Variants of a minibinder against a Bacillales head decoration protein

The target was the head decoration protein from Bacillales.

Target sequence: MARVLEHENLIAGYQSHVVTEEIIVAPEQELSLGQVFALNENHQAVAVSGALTADDVYGIMADAVATSVGESKKAVCYVAGEFNSNKIILPVDAEVASYKVALRGKGIYLRSAISADIQEEE

Starting binder sequence: HRPTEEEIRRIFREDPEEGIRLRREYKELIQSGADDSDEAVDIYRIAIKAMYEWANNQGLSDDEFFELLQ

Computed backbone of the complex, before any changes:
């Protein structure tokens, strides 16, 4: 696999990191910390709902953001990294396995918040 | 004036309460529009990453992490 999945290649002294991106949250959204989201046709963040599926996920909200009618806001999301599964909010009745696969394809790995198996791949 | 990445990471290691205050300050500046400059967003992104890494190293539960973000 190419090194593209490594996050902070110029910052010395770190071992594993998340990758963030600035995004713009579309109007009329109420996104929670850790919520998966998709991009609309204007490249603005929206909840995964309606016709959107796990394949449409762009990233994970690094913050809670709410927007009104006609309003958009700058925010920050995660687009890669390893995350505790407890910190991730999926759509109601989501098929969890589908979201884990979709997120892994983006470089987002979900793991247990508490694990009896301390298995590390280094 | 504004903290460097090295300073932000050190703050979280040595004084996590100060780090959490720093993250909250920049969130509020950006979301209110009082300072949503590229530099402020960059500092906020660094604080987000530093807090996340610190929380994972501490083994915080979701409830504990959420409490800190209030």
């Amino acid at each position: 696999m190419a090194r593209v999945l490594e996050h902070e290649n110029l910052i010395a002294g770190y071992q594993s990191h998340v990758v963030t991106e600035e995004i713009i949250v579309a109007p009329e959204q109420e996104l929670s910390l850790g919520q998966v989201f998709a991009l609309n046709e204007n490249h603005q963040a929206v909840a995964v709902s309606g016709a959107l599926t796990a394949d449409d996920v762009y990233g994970i909200m690094a913050d809670a953001v709410a927007t009104s009618v006609g309003e958009s806001k700058k925010a920050v999301c995660y687009v890669a990294g390893e995350f505790n599964s407890n910190k991730i909010i999926l759509p109601v009745d989501a098929e969890v396995a589908s979201y884990k696969v979709a997120l892994r394809g983006k470089g987002i790995y979900l793991r247990s918040a508490i694990s009896a198996d301390i298995q590390e791949e280094e | 004036h504004r903290p460097t990445e090295e300073e932000i990471r050190r703050i979280f290691r040595e004084d996590p309460e100060e780090g959490i205050r720093l993250r909250r300050e920049y969130k509020e500046l950006i979301q209110s529009g009082a300072d949503d400059s590229d530099e402020a967003v960059d500092i906020y992104r660094i604080a987000i990453k530093a807090m996340y890494e610190w929380a994972n190293n501490q083994g915080l539960s979701d409830d504990e992490f959420f409490e800190l973000l209030q």

All structures and effects on binding were computed predictions, not measurements.

The first trial was Phe65Leu + Leu69Ile in the binder's fourth helix, where Phe65 lay against target Lys87 and Leu69 against target Leu33. Predicted binding was greatly reduced, and the starting design remained the baseline. The variant could not be placed reliably on the target. Both replacements kept hydrophobic character, so side-chain shape may have mattered, although neither was tested alone.

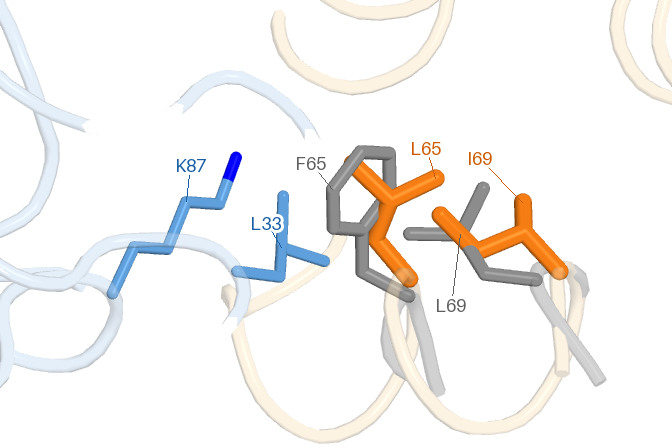
Phe65Leu + Leu69Ile laid onto the baseline pose, with old side chains gray, new ones orange, and target Leu33 and Lys87 blue. These views use one predicted model apiece and draw its polar contacts as dashes; the discussion ignores those that don't recur across predictions.

The second trial, Ile30Gln, changed a second-helix residue that rested on target Lys74. It scored far below the baseline and gave no dependable pose. Isoleucine probably covered the hydrocarbon part of the lysine, a job less suited to a polar amide.

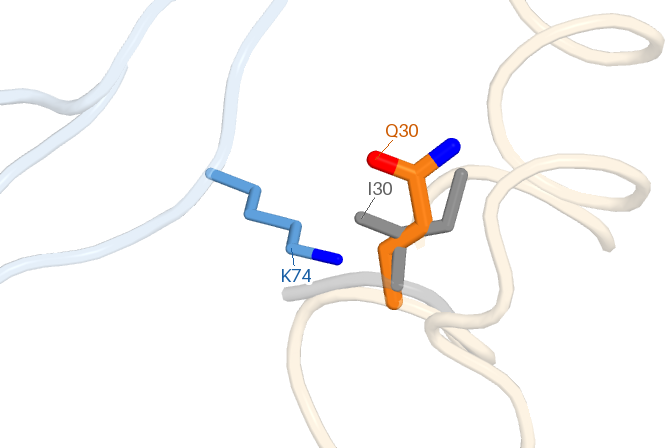
Ile30Gln overlaid on the baseline pose beside target Lys74.

Arg45Trp + Leu69Trp came next. Binder Arg45, in the third helix, hydrogen-bonded to the backbone and side chain of target Thr20 and leaned on target Val76, while Leu69 met target Leu33. Predicted affinity fell sharply, and the binding position became uncertain. Lost hydrogen bonds or crowding by either bulky ring could have been responsible.

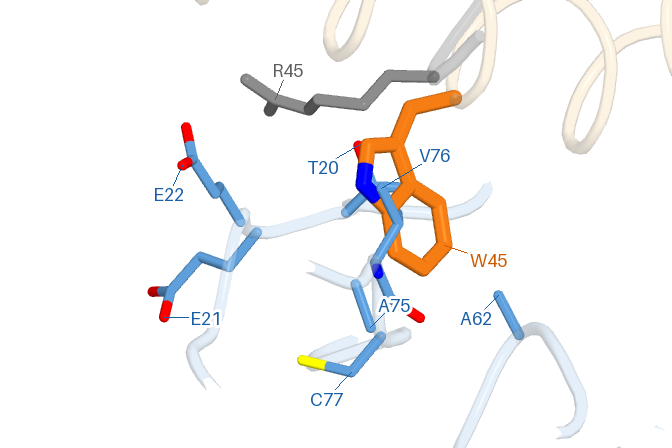
Arg45Trp superimposed on the baseline pose near target Thr20, Glu22 and Val76.

In the fourth trial, Arg23Glu replaced a second-helix arginine that hydrogen-bonded to the backbone of target Ala62. The predicted effect was strongly negative, with no trustworthy complex to inspect. Glutamate cannot donate that bond, and its charge may also have been unwelcome near target Asp63.

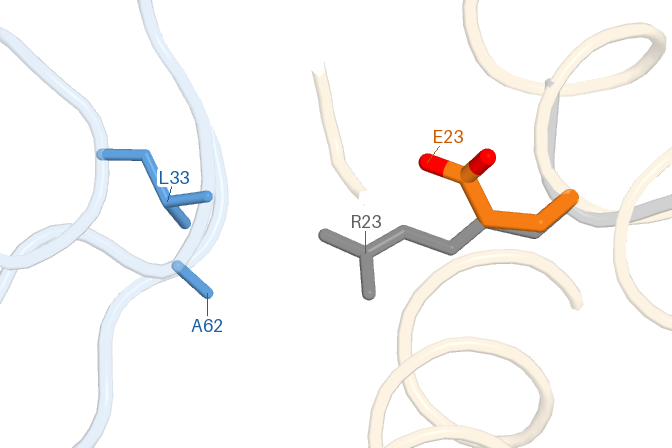
Arg23Glu laid onto the baseline pose with target Leu33 and Ala62.

The fifth trial, Asn56Asp, altered a third-helix amide that hydrogen-bonded to target Lys87. It was predicted to diminish binding greatly, and no reliable pose emerged. An acid might have seemed a good partner for lysine, so the old contact did not explain the result. Repulsion from nearby target Glu82 was one possibility.

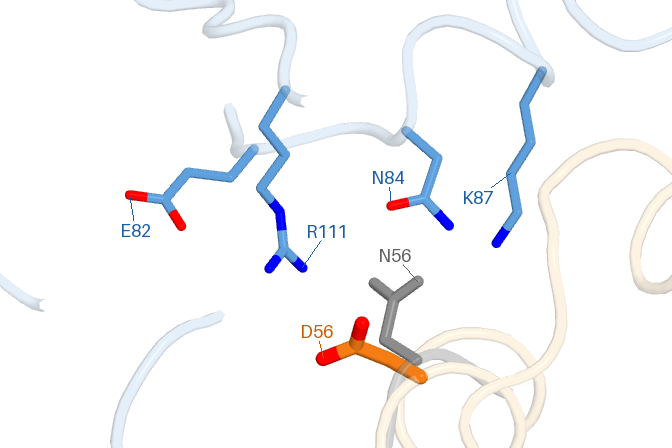
Asn56Asp overlaid on the baseline pose among target Glu82, Asn84, Lys87 and Arg111.

Ile48Arg, the sixth trial, changed a third-helix residue nestled against target Ala62, Val76 and Tyr78. The variant scored far below the baseline and had no well-defined placement. A long, charged side chain was probably a poor match for this largely hydrophobic patch, since burying a charge is costly.

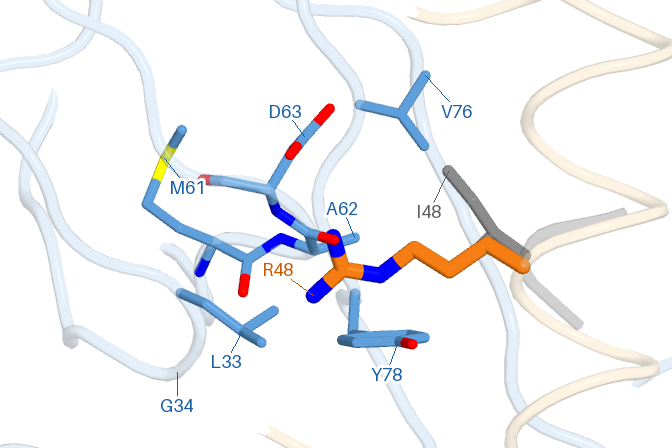
Ile48Arg superimposed on the baseline pose near target Ala62, Val76 and Tyr78.

The seventh trial made Arg45Asn alone, removing the arginine that engaged target Thr20 and Val76. Predicted affinity fell steeply, again without a dependable pose. Asparagine can form hydrogen bonds but was probably too short to make the same ones. Together with the tryptophan variant, this suggested a need for both reach and polar groups.

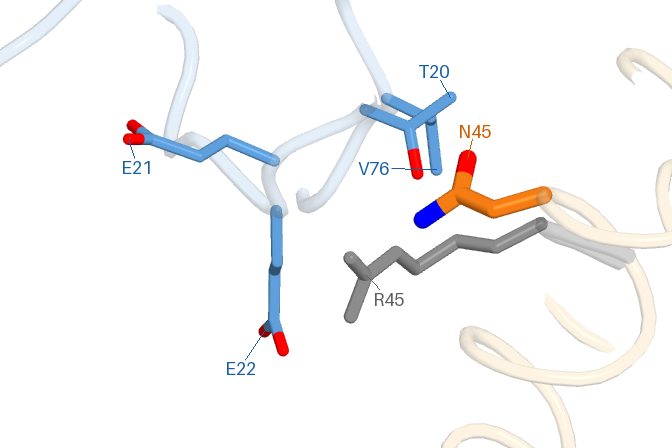
Arg45Asn laid onto the baseline pose with target Thr20, Glu21, Glu22 and Val76.

The eighth trial, Asp42Arg, reversed a charge in the third helix at a position with no persistent target contact. Predicted binding was greatly improved, and this variant became the baseline. The arginine had no persistent partner in this model either, so direct contacts did not explain the gain. It may have made the helix a better electrostatic match for target Glu22, which had lain close to binder Asp38 in the starting design and which Arg42 touched in later models.

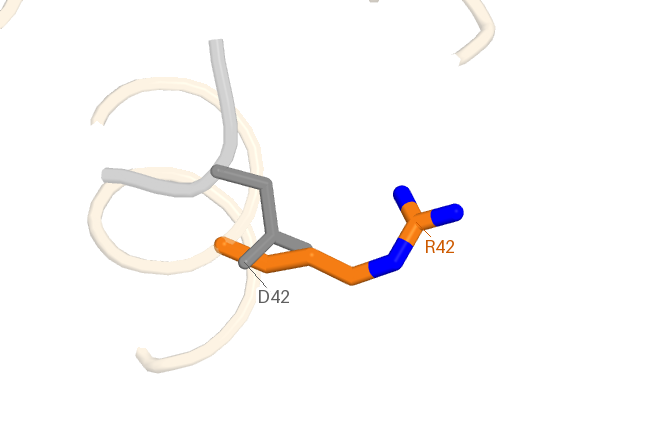
Asp42Arg, with no target residue near enough to be drawn.

Asp62Met + Phe66Leu followed in the fourth helix. In the new baseline, binder Asp62 hydrogen-bonded to target Asn84, touched target Lys87 and formed a salt bridge with target Arg111, while Phe66 lay against target Leu33 and Lys87. Predicted binding was essentially unchanged, and the pair was not kept. Met62 retained only the contact with Lys87, and Leu66 only that with Leu33. The aspartate's polar bonds thus seemed dispensable, unless the replacements offset each other.

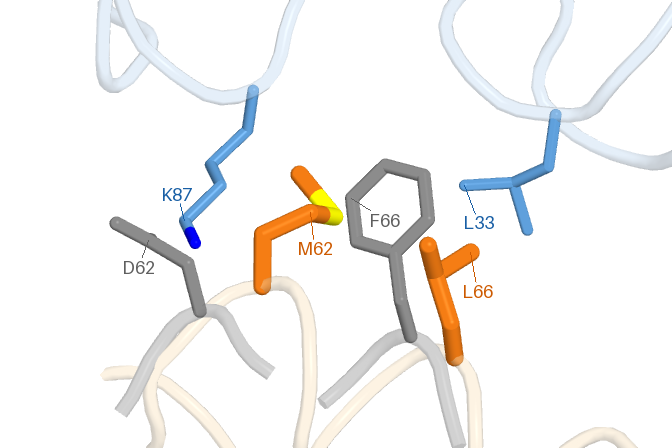
Asp62Met + Phe66Leu near target Leu33 and Lys87, with the old binder laid onto the new pose.

The tenth trial combined Tyr44Leu + Lys49Gln + Asn56Gln along the third helix. Tyr44 hydrogen-bonded to target Asp63 and touched target Val76, Lys49 rested on target Val18, and Asn56 no longer had a regular partner. Predicted affinity rose, and all three replacements entered the baseline. Leu44 still covered Val76, Gln49 hydrogen-bonded to target Thr20, and Gln56 only grazed target Gln15 and Ser16. Elsewhere, binder Asp38 exchanged its proximity to target Glu22 for a salt bridge with target Lys74, and binder Arg23 lost its bond to target Ala62. The new hydrogen bond and better charge pairing plausibly helped, but no single replacement could be credited.

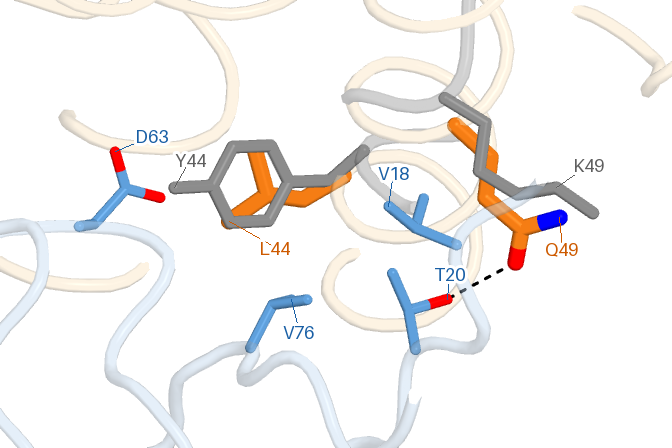
Tyr44Leu + Lys49Gln with target Val18, Thr20, Asp63 and Val76.

Arg23Tyr, the eleventh trial, replaced an arginine that now formed a salt bridge with target Asp63. It scored below the baseline. Tyrosine found no lasting contact, and binder Ile30 came away from target Lys74, although binder Lys27 and Gln31 took up bonds to Asp63. As with glutamate earlier, the result suggested that a positive hydrogen-bond donor suited this position.

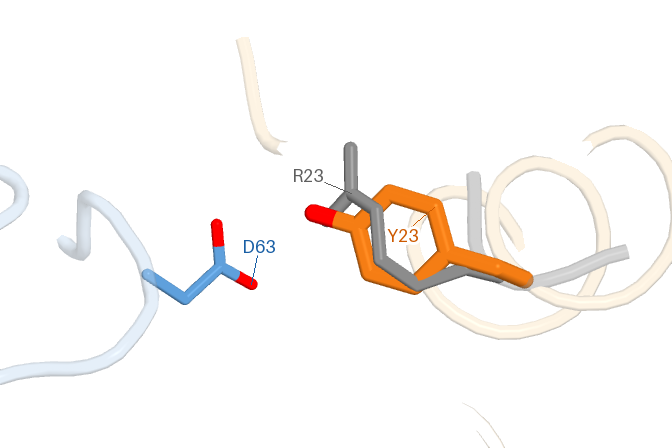
Arg23Tyr beside target Asp63.

In the twelfth trial, Asp38Val + Leu44Pro changed the binder's salt-bridge partner for target Lys74 and a leucine lying on target Val76. Predicted binding was much reduced. Val38 had no regular contact, Pro44 scarcely reached Val76, and the fourth helix's contacts rearranged. Proline lacks the backbone hydrogen needed within a helix and may have distorted the third helix, though the lost salt bridge could also have contributed.

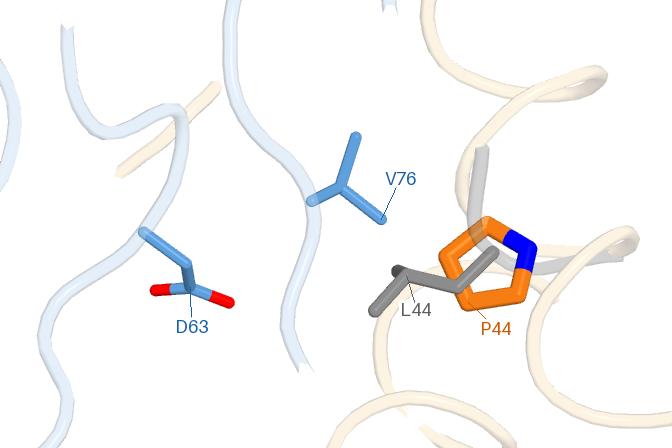
Leu44Pro with target Asp63 and Val76.

The thirteenth trial was Glu53Ser + Asp62Gln. Glu53, in the third helix, only brushed target His17, while Asp62 bonded to the backbone of target Asn84 and paired with target Arg111. The predicted effect was positive, and both replacements were carried into the baseline. Ser53 made just a glancing contact with target Ser16. Gln62 gave up the salt bridge but hydrogen-bonded to the backbones of target Glu82 and Asn84 and lay against target Phe83 and Asn84. Binder Gln31 also gained a backbone hydrogen bond with target Lys73. An amide both donates and accepts hydrogen bonds, which may have suited the exposed backbone, although the share due to Ser53 was unknown.

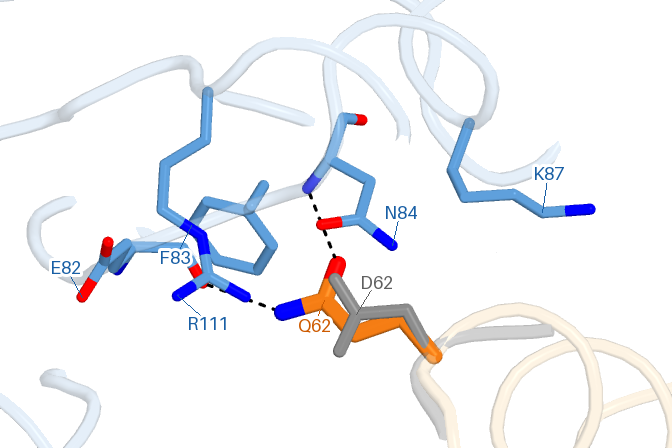
Asp62Gln among target Glu82, Phe83, Asn84, Lys87 and Arg111.

Ser61Glu, the fourteenth trial, changed a binder loop residue just before the fourth helix that had no consistent target partner. Predicted affinity stayed about level, so the baseline was retained. The glutamate did not engage the target either, and its charge probably remained in solvent.

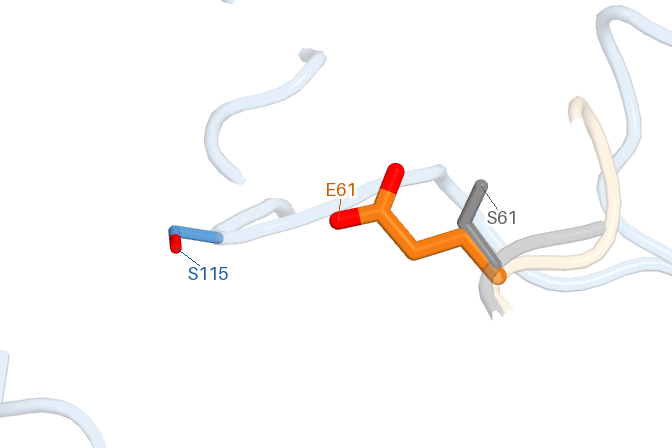
Ser61Glu with target Ser115.

The fifteenth trial made Asp63Pro in the binder, replacing an aspartate that formed a salt bridge with target Lys87. It was predicted to diminish binding. Proline still touched the lysine but could not pair with its charge. Because proline is often tolerated in the first turn of a helix, where this one sat, the lost salt bridge seemed the likelier cause.

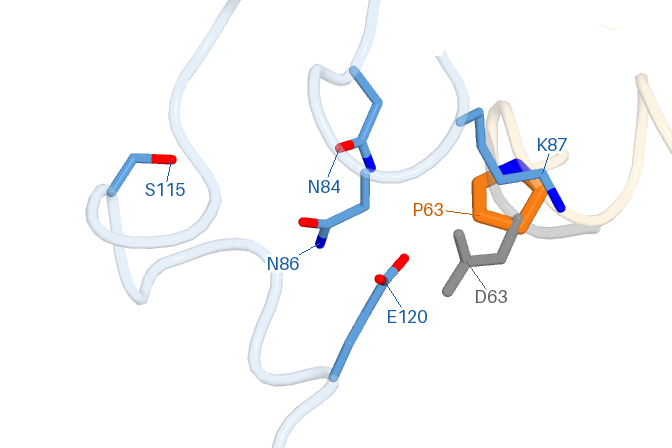
Binder Asp63Pro near target Asn84, Asn86 and Lys87.

Next came Arg42Lys + Phe65Met. By now Arg42 rested against target Glu22, and Phe65 only skimmed target Tyr78. The variant scored far below the baseline. Neither new side chain held a contact, and binder Gln31, Val41 and Ile48 lost their respective contacts with target Lys73, Ala75 and Ala62. Positive charge alone may not have substituted for arginine's broad guanidinium group, or Phe65 may have supported the binder's own fold. This trial could not separate the two.

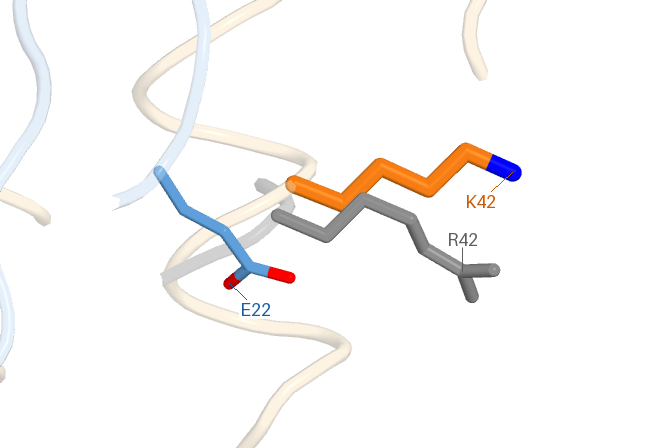
Arg42Lys beside target Glu22.

The seventeenth trial, Arg42Tyr + Leu44Phe, put aromatic rings at the positions touching target Glu22 and Val76, respectively. Predicted affinity fell. Tyr42 hardly reached Glu22, whereas Phe44 lay against both target Asp63 and Val76, and binder Lys27 and Arg45 gained polar bonds. Losing Arg42 may have outweighed these additions, consistent with the other variants at that position, but the phenylalanine's own effect was not isolated.

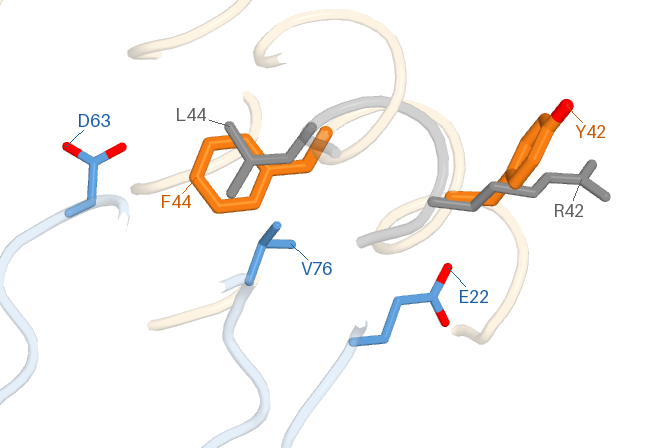
Arg42Tyr + Leu44Phe with target Glu22, Asp63 and Val76.

In the eighteenth trial, Asp38Gln + Ile48Tyr replaced the aspartate paired with target Lys74 and the isoleucine seated on target Ala62, Val76 and Tyr78. The predicted effect was strongly negative, and the complex could not be modelled with confidence. Tyrosine, like arginine before it, may have been too large for that patch, while glutamine removed the charge needed for the salt bridge.

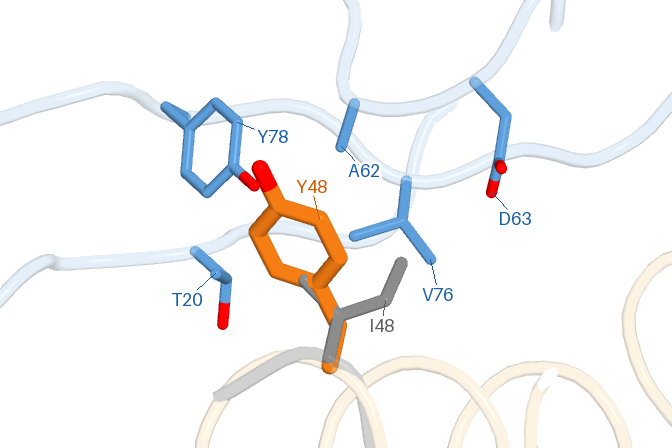
Ile48Tyr overlaid on the baseline pose near target Ala62, Val76 and Tyr78.

The best design overall was the baseline set in the thirteenth trial. It carried Asp42Arg + Tyr44Leu + Lys49Gln + Glu53Ser + Asn56Gln + Asp62Gln and scored far above the start, with a confidently predicted interface.

Final binder sequence: HRPTEEEIRRIFREDPEEGIRLRREYKELIQSGADDSDEAVRILRIAIQAMYSWAQNQGLSQDEFFELLQ

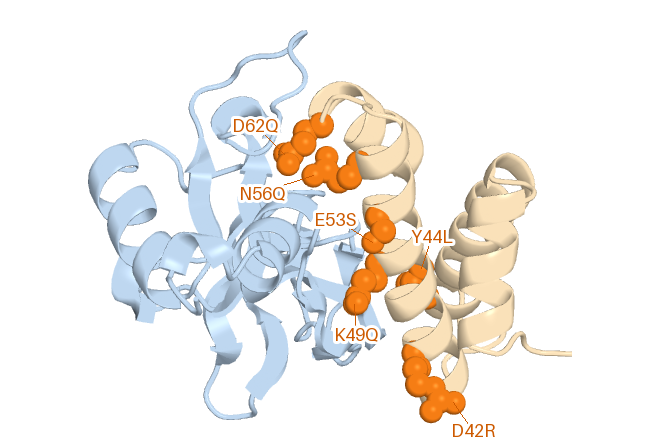
The whole final complex, with the target pale blue, the binder pale orange and side chains that differ from the start as orange spheres.

Taken together, the predictions favored a binder whose third helix laid aliphatic side chains on the target's strands, with Ile48 on target Ala62, Val76 and Tyr78, Leu44 on Val76, and Val41 on target Glu22, Lys74 and Ala75. Around these they favored long polar side chains and matched charges: arginines at binder positions 42 and 45 by target Glu22, Arg23 opposite target Asp63, and aspartates at binder positions 38 and 63 opposite target Lys74 and Lys87. Glutamines at binder positions 49 and 62, each introduced alongside other replacements, supplied hydrogen bonds to target Thr20 and to the backbone of target Glu82 and Asn84. Further packing came from binder Ile30 on target Lys74, Phe66 and Leu69 on target Leu33, and Tyr52, which was never varied, on target His17 and Val18.

The predictions disfavored acids at binder positions 23, 42 and 56, tyrosine at 23, a polar amide at 30, a short side chain at 45, a large charged one at 48 and proline at 63. Proline at 44, tyrosine at 48, lysine or tyrosine at 42, and changes at 38, 65 and 69 also looked best avoided, although that evidence came only from combined replacements.